Shaping a minibinder against a MarR family regulator

A proline sits exposed on one of our target's helices, offering its nonpolar ring in a site fringed with arginines and lysines. The target is a DNA-binding transcriptional regulator of the MarR family, from Marinococcus.

Here is its sequence: MESDQLIHMIHQRSRTLSNTLNETLAPFGLSHAQYMIMYVLDTGGPSTQSHMRKYLQVEAPTIARTIATMERNDWIEKRPGTDRRTQIIHLTDNTKKMLPGIKARVAEAEKRSLMQLSDKDREVLHELLGKITNERSVEQ

And here is our starting minibinder, 88 residues long: SGEFLDEIAARLAELAKAGLTEQSVADVAQLFAEEAENLGNPQVAERVFDALDSYFDLLLEEGADEKIVKSGMAILEQHKADYRAKYQ

This is the structural model for those sequences.
């Protein structure tokens, strides 16, 4: 299999998964991108836009717009950081109450998306994806 | 709407690749504030203002020159004030 065919398939599957999650999240008024921000804040705690941008590997205007939309819709709130140039982003209390139900719906959709993969298939896939590198992800 | 906001994000990404100057940030702030105002939908205009605010905050957080970013922030704040006075 040529490298371009494999890369194209990875992109196609990534878009398919994202579309499925967007459909799953639509009843909550959320996009996949917004859910990923919630996921980062839930698992890692309050964080800055810069940290989330780097972790999620998205462009600056993209995350800035997503954060602004989530703040206007009361999914998150900004609090002053100790650095004069930073604000710390928190999930709101209402978001924390809703998040278990949202996560359950996402987990159901993810399970369906991967239903043809055995547990061993998933372990192998995870290992193989971990071998894909880029120069900007060099550990320092 | 969401498509307009996505277009703004794409254009800002292209500007960042070209390099940020005091003038280019000011021009972007002016252009997008004016476009948002011209849509005639206050909800959409406020979303654009919020997105630009968040973008400028992120630029400062990541170490952009304060003088460069503050020129755009000042233009945006003037547009927000003028827009809100017109519709208040």
């Amino acid at each position: 299999m040529e490298s371009d065919q494999l890369i194209h398939m990875i992109h196609q599957r990534s878009r398919t998964l994202s579309n499925t999650l967007n459909e799953t999240l639509a009843p909550f008024g959320l996009s996949h991108a917004q859910y990923m921000i919630m996921y980062v804040l839930d698992t890692g705690g309050p964080s800055t836009q810069s940290h989330m941008r780097k972790y999620l590997q998205v462009e600056a205007p993209t995350i800035a717009r997503t954060i602004a939309t989530m703040e206007r819709n009361d999914w998150i709130e900004k609090r002053p950081g100790t650095d004069r140039r930073t604000q710390i982003i928190h999930l709101t209390d209402n978001t924390k109450k809703m998040l278990p139900g949202i996560k359950a719906r996402v987990a159901e959709a993810e399970k369906r998306s991967l239903m043809q993969l055995s547990d061993k298939d998933r372990e192998v896939l995870h290992e193989l994806l971990g071998k894909i590198t880029n120069e900007r992800s060099v550990e320092q | 709407s969401g498509e307009f906001l996505d277009e703004i994000a794409a254009r800002l990404a292209e500007l960042a690749k070209a390099g940020l100057t005091e003038q280019s940030v000011a021009d972007v702030a002016q252009l997008f504030a004016e476009e948002a105002e011209n849509l005639g939908n206050p909800q959409v205009a406020e979303r654009v203002f919020d997105a630009l605010d968040s973008y400028f905050d992120l630029l400062l957080e990541e170490g952009a020159d304060e003088k460069i970013v503050k020129s755009g922030m000042a233009i945006l704040e003037q547009h927000k004030a003028d827009y809100r006075a017109k519709y208040q």

The structures and binding effects we discuss may be plausible, but all are predictions rather than measurements.

At the start, the binder's first helix lies against that proline, target P61, and the nearby R65. Its third helix supplies most of the interface, stretching from target R72 across A64 to Q49, S50 and R53, while its fourth reaches target R84 and R85. Each trial alters the best design so far, which we call the template. The changed residues always belong to the binder.

Trial 1 combines D50->Y and E62->V. Binder D50 forms a salt bridge with target R72, while E62 forms one with target R53 and hydrogen bonds to S50. Predicted engagement of the target is greatly reduced, and we keep the template. The variant has no reliable placement on the target. Losing both acids is a plausible cause, though we cannot divide the blame.

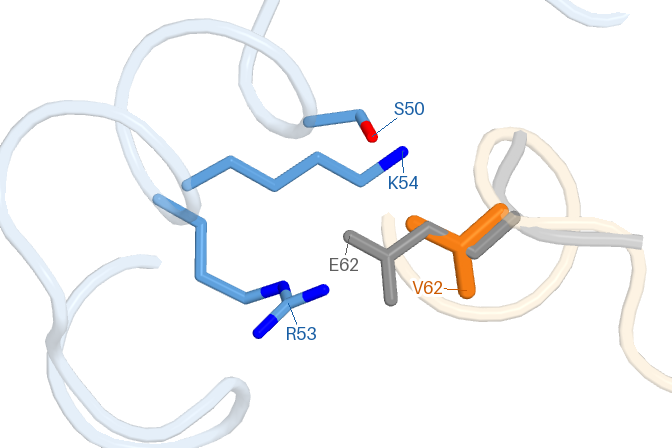
E62->V laid onto the template's pose, with the old side chain gray, the new one orange, and target S50, R53 and K54 blue. Dashes in these pictures mark polar contacts in a single prediction; the text follows the consensus of the predictions, so the two can differ.

Trial 2 pairs E46->P with E62->G. Binder E46 only grazes target R72, and E62 holds target S50 and R53. These changes are expected to make the design bind far worse, so both are dropped. Again, no dependable pose emerges. The two trials share the loss of E62, but proline and glycine could also destabilize the third helix.

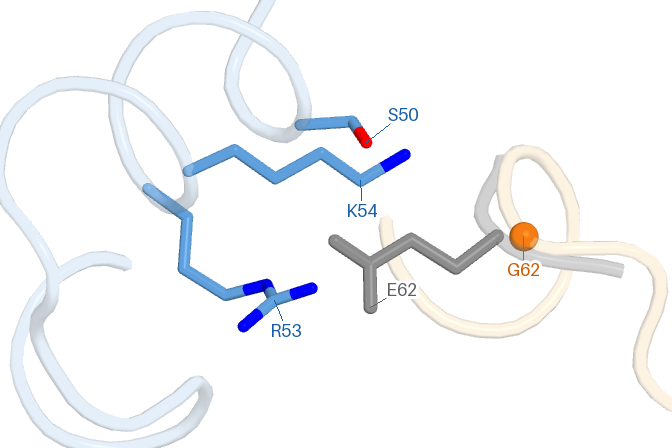
E62->G laid onto the template's pose, beside target S50, R53 and K54.

Trial 3 is D57->R, at an aspartate that forms a salt bridge with target K78. The modelled complex is likely much looser than the template's, and we set it aside. Its geometry is uncertain, but a long, positive side chain facing a lysine would presumably turn attraction into repulsion.

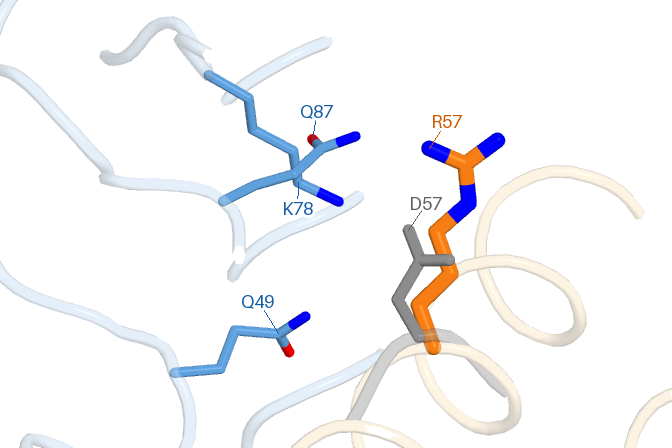
D57->R laid onto the template's pose, near target Q49, K78 and Q87.

Trial 4 brings A13->S and R47->E. Binder A13 lightly brushes target E59 and P61, and R47 does the same to target R72. In the prediction, the pair appears beneficial to binding, and it enters the template. The serine hydrogen bonds to target E59. Binder E47 still makes little contact with target R72, but its neighbor E46 gains a backbone hydrogen bond to that arginine. The added hydroxyl, the more suitable charge, or both may be helping.

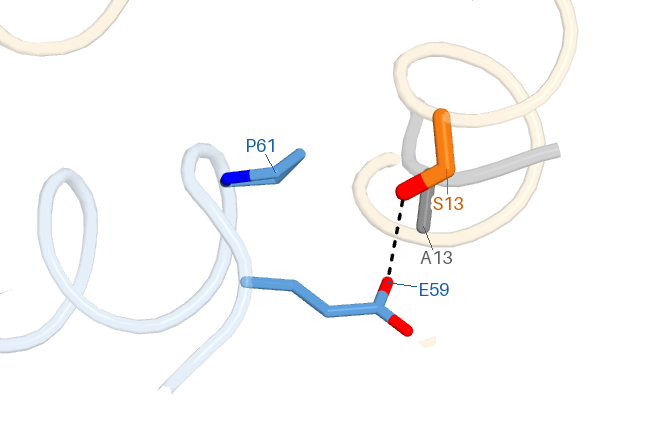
A13->S with target E59 and P61.

Trial 5 makes D50->G and Y55->W. Binder D50 pairs with target R72, and Y55 rests on target A60, P61 and A64. The computed outcome is no real change in binding, so the template stands. Glycine gives up the salt bridge, while tryptophan still covers target A60 and P61. Binder S54 also shifts some of its hydrogen bonding from target Q49 and A64 to K78. The salt bridge may be dispensable, or its loss may be offset by the other adjustments.

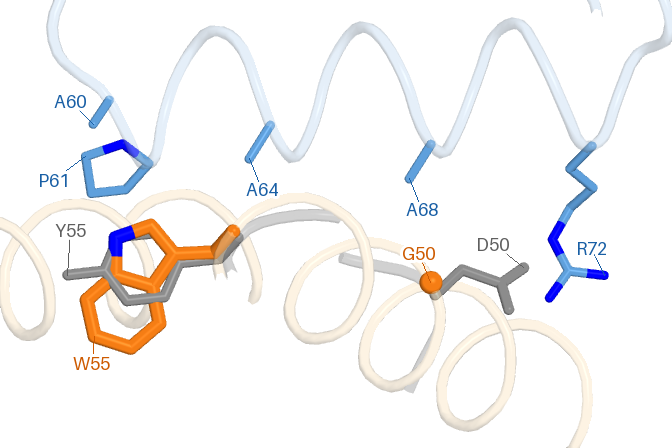
Y55->W and D50->G with target A60, P61, A64, A68 and R72.

Trial 6 is S54->I. This serine sits against target A64, hydrogen bonding to its backbone and to target Q49. The predicted effect is reduced engagement, and the serine stays. Isoleucine contacts target A64, I67, A68 and K78, but the serine's hydrogen bonds are gone, and binder E46, A51 and Y55 lose contacts too. A bulky, branched side chain probably wedges apart surfaces that a small polar one lets meet.

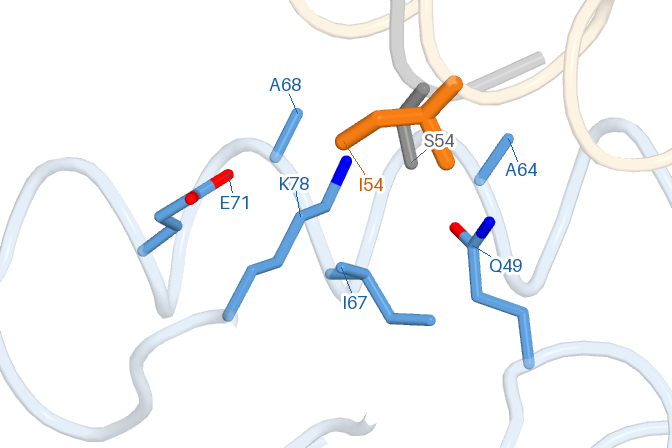
S54->I among target Q49, A64, I67, A68 and K78.

Trial 7 combines E61->Y and E66->Q. Binder E61 lies against target T48, S50 and T86 and hydrogen bonds to the backbone of Q49 and S50. Binder E66 forms salt bridges with target R84 and R85. The changes are predicted to make binding far weaker, and neither is kept. No trustworthy pose is available. Each change removes a negative charge from a place that seems suited to it, so either could be responsible.

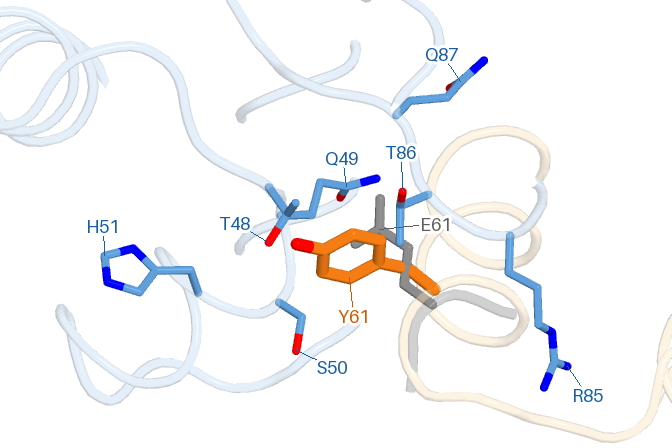
E61->Y laid onto the template's pose, with target T48 to H51 and R85 to Q87.

Trial 8 makes E61->N alone, at the same glutamate on the backbone of target Q49 and S50. The computed complex is likely far looser, so we retain the template. Asparagine keeps only a hydrogen bond to the backbone of target Q49. Elsewhere, binder S54 and D57 gain contacts while A51 and Y55 lose some. Backbone amide groups are good partners for a carboxylate, and a shorter, neutral side chain probably lacks both the reach and the charge.

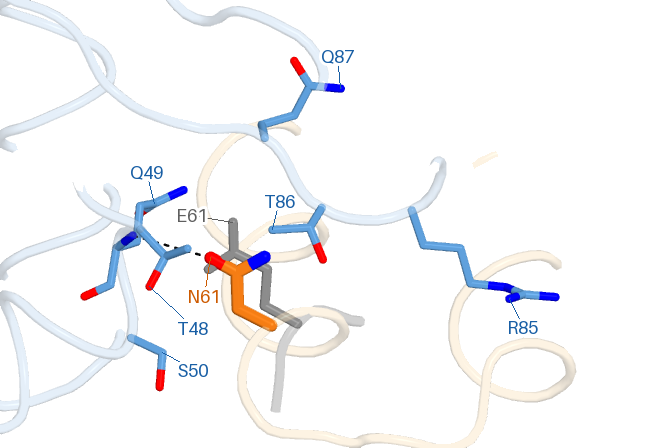
E61->N with target T48 to S50 and R85 to Q87.

Trial 9 is A51->S, at an alanine resting against target R65. This appears inconsequential for predicted binding, and we do not carry it forward. The serine only skims target A64, R65 and A68. Its hydroxyl finds no hydrogen bond on the target, which may be why it adds nothing.

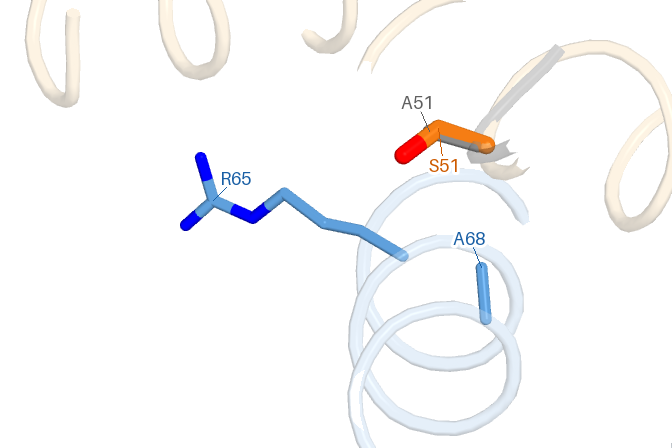
A51->S beside target R65 and A68.

Trial 10 joins L5->E with G63->D. Binder L5 leans on target R65, and G63, in a loop, just reaches target R85. The expected outcome is essentially unchanged binding, and the template remains. The new E5 keeps contact with target R65 and forms a salt bridge to it, but binder D6 loses its own. Binder D63 finds no lasting partner. We seem to have traded one salt bridge for another.

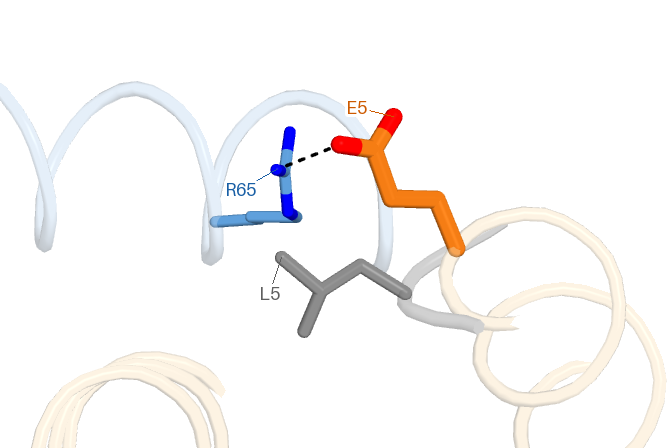
L5->E beside target R65.

Trial 11 is E61->H, replacing the glutamate that bonds to the backbone of target Q49 and S50. Modelled engagement falls far below the template's, and the change is discarded. We cannot assign the histidine's contacts with confidence. Its ring can hydrogen bond, but it is largely neutral and probably a poor substitute for a carboxylate on a flexible arm.

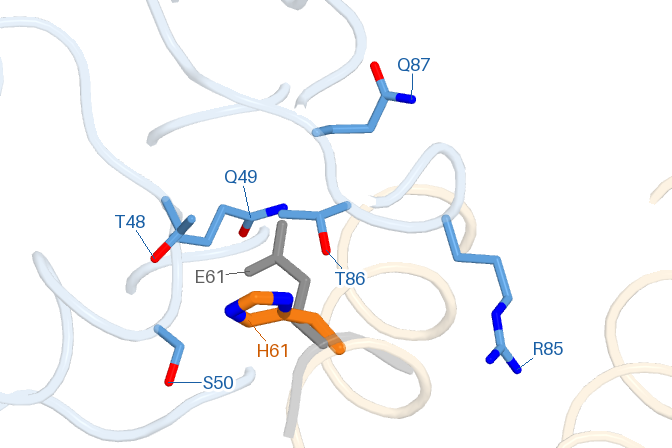
E61->H with target T48 to S50 and R85 to Q87.

Trial 12 makes L60->Q and E61->K. The backbone of binder L60 hydrogen bonds to target R85, while E61 occupies its site at target Q49 and S50. Together they are predicted to make the design bind much worse, and the template is unchanged. There is no credible pose to inspect. A lysine should be ill suited to backbone amide hydrogens, consistent with the other replacements of E61, although L60->Q may contribute.

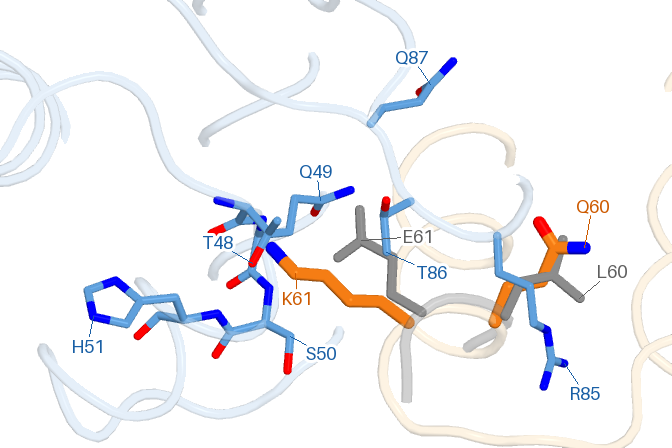
E61->K and L60->Q laid onto the template's pose, with target T48 to H51 and R85 to Q87.

Trial 13 pairs A10->P with A64->E. Binder A10 has no persistent contact with the target, and binder A64, in a loop, hydrogen bonds through its backbone to target R85. The predicted complex is likely tighter, and this becomes our template. Binder P10 stays out of contact, E64 keeps the backbone bond, and L5 switches from packing against target R65 to a backbone hydrogen bond with it. These contacts do not really explain the gain. Extra negative charge near the target's arginines might help, as might an adjustment of the first helix around the proline.

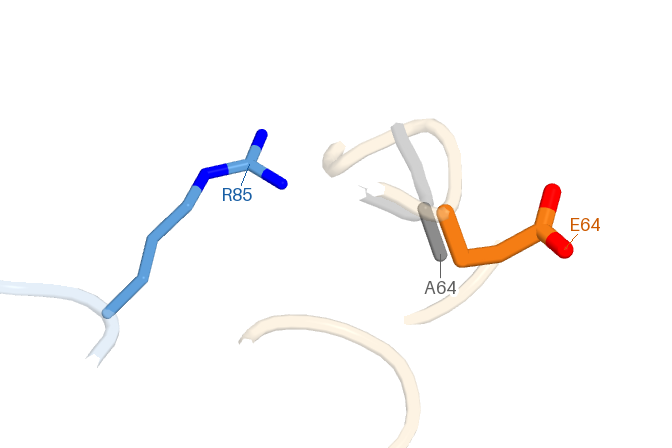
Binder A64->E beside target R85.

Trial 14 is L5->Y, at the leucine whose backbone now bonds to target R65. The change appears favorable for modelled binding, and we carry it forward. Tyrosine lies against target P61 and R65 and hydrogen bonds to the backbone of P61. Meanwhile, binder S13 loses its bond to target E59, and binder E61 exchanges contact with target T48 for T86 and the backbones of Q49 and Q87. The likely advantage is that tyrosine offers both a broad ring for packing and a hydroxyl for the target's backbone.

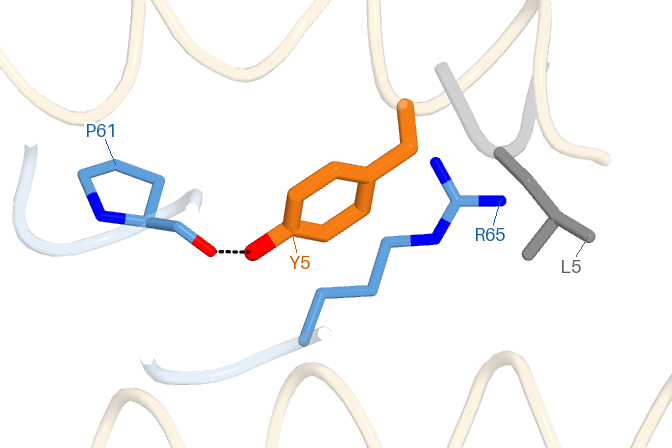
L5->Y with target P61 and R65, the old binder laid onto the new pose.

Trial 15 combines L52->V and S71->A, at positions that have no regular contact with the target. The predicted outcome is a loss of binding, so neither is adopted. The new residues also stay off the target, and binder G2 gains a backbone hydrogen bond to target R65. The contacts leave this loss unexplained, though altered packing within the binder is a possibility.

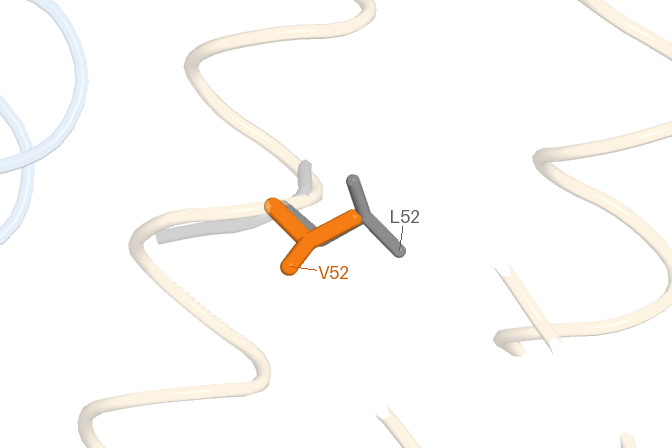
L52->V, with no target residue near enough to be drawn.

Trial 16 is A9->P, at an alanine touching target P61. Computed engagement is reduced, and alanine stays. The new proline contacts target P61, T62 and R65, and binder S13 regains its bond to target E59. However, binder Y5 leaves target P61 for a hydrogen bond with T69, and binder E61 loses its bond to the backbone of target Q49. Proline may distort the first helix here enough to unseat the tyrosine.

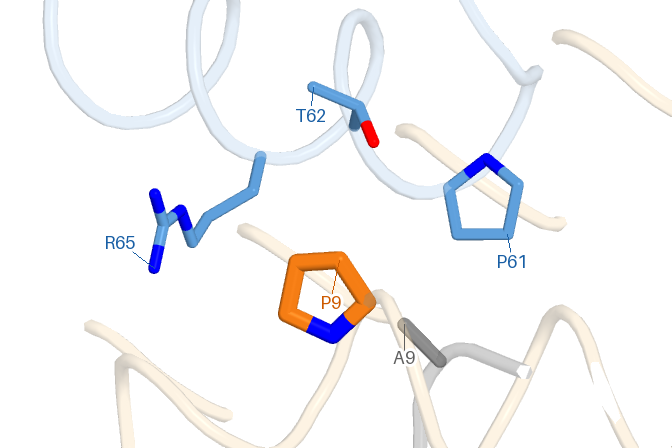
A9->P with target P61, T62 and R65.

Trial 17 makes Y5->E and E37->D. Binder Y5 spans target P61 and R65, while E37, on the second helix, has no stable target partner. The pair is expected to make the design bind worse, and we keep the template. Binder E5 forms a salt bridge with target R65, binder F4 moves against target P61 and R65, and D37 remains out of contact. Glutamate was roughly equal to leucine in trial 10, so losing the tyrosine's advantage is a reasonable reading, though both comparisons include a second change.

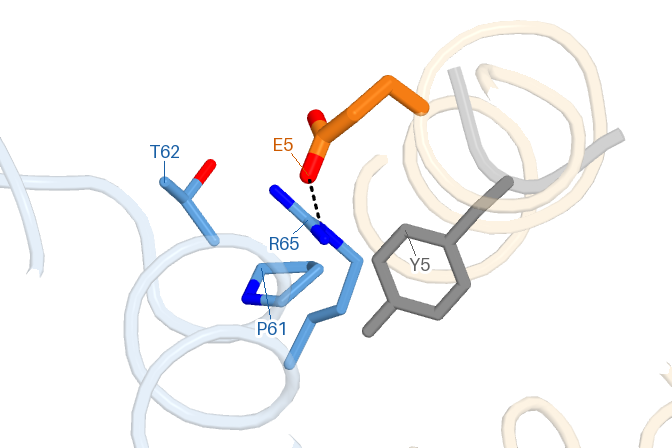
Y5->E with target P61, T62 and R65.

Trial 18 is K70->E, at a lysine close to the similarly charged target R84. The change appears to make little difference to predicted binding, and the lysine stays. Glutamate does form a salt bridge with target R84. Perhaps the cost of shedding water and restraining flexible side chains cancels the attraction.

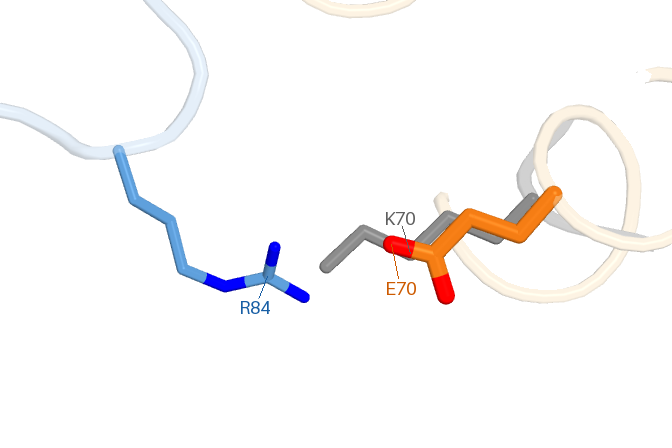
K70->E beside target R84.

Our best design is therefore the one from trial 14, carrying L5->Y, A10->P, A13->S, R47->E and A64->E. It is predicted to bind far better than the starting design, and its interface is modelled with confidence.

Here is its sequence: SGEFYDEIAPRLSELAKAGLTEQSVADVAQLFAEEAENLGNPQVAEEVFDALDSYFDLLLEEGEDEKIVKSGMAILEQHKADYRAKYQ

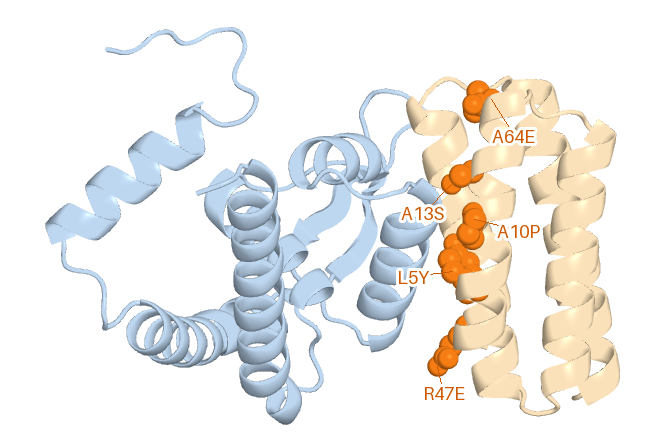
The whole final complex, with the target pale blue, the binder pale orange, and side chains that differ from the start as orange spheres.

So what does this target want from a binder? The predictions favor precisely placed acids on the third helix. The clearest is glutamate at binder position 61, bonding to the backbone of target Q49, S50 and Q87, followed by aspartate at 57, facing target K78. Binder E62, against target S50 and R53, and binder E66, against target R84 and R85, also look worth keeping, although neither was changed alone.

Along the target's helix, the predictions favor a small polar serine at binder position 54, close to target A64. Around target P61, they favor tyrosine at binder position 5 and alanine at 9, with L12 and an aromatic residue at 55 completing the packing. The other retained changes helped as pairs, so their individual worth is unknown.

The predictions argue against replacing binder E61, putting a positive charge at 57, adding nonpolar bulk at 54 or placing proline at 9, and they suggest care even with residues that never touch the target. They also give little reward for simply adding a salt bridge to this positively charged surface, where the value of an acid seems to depend on exactly where it sits.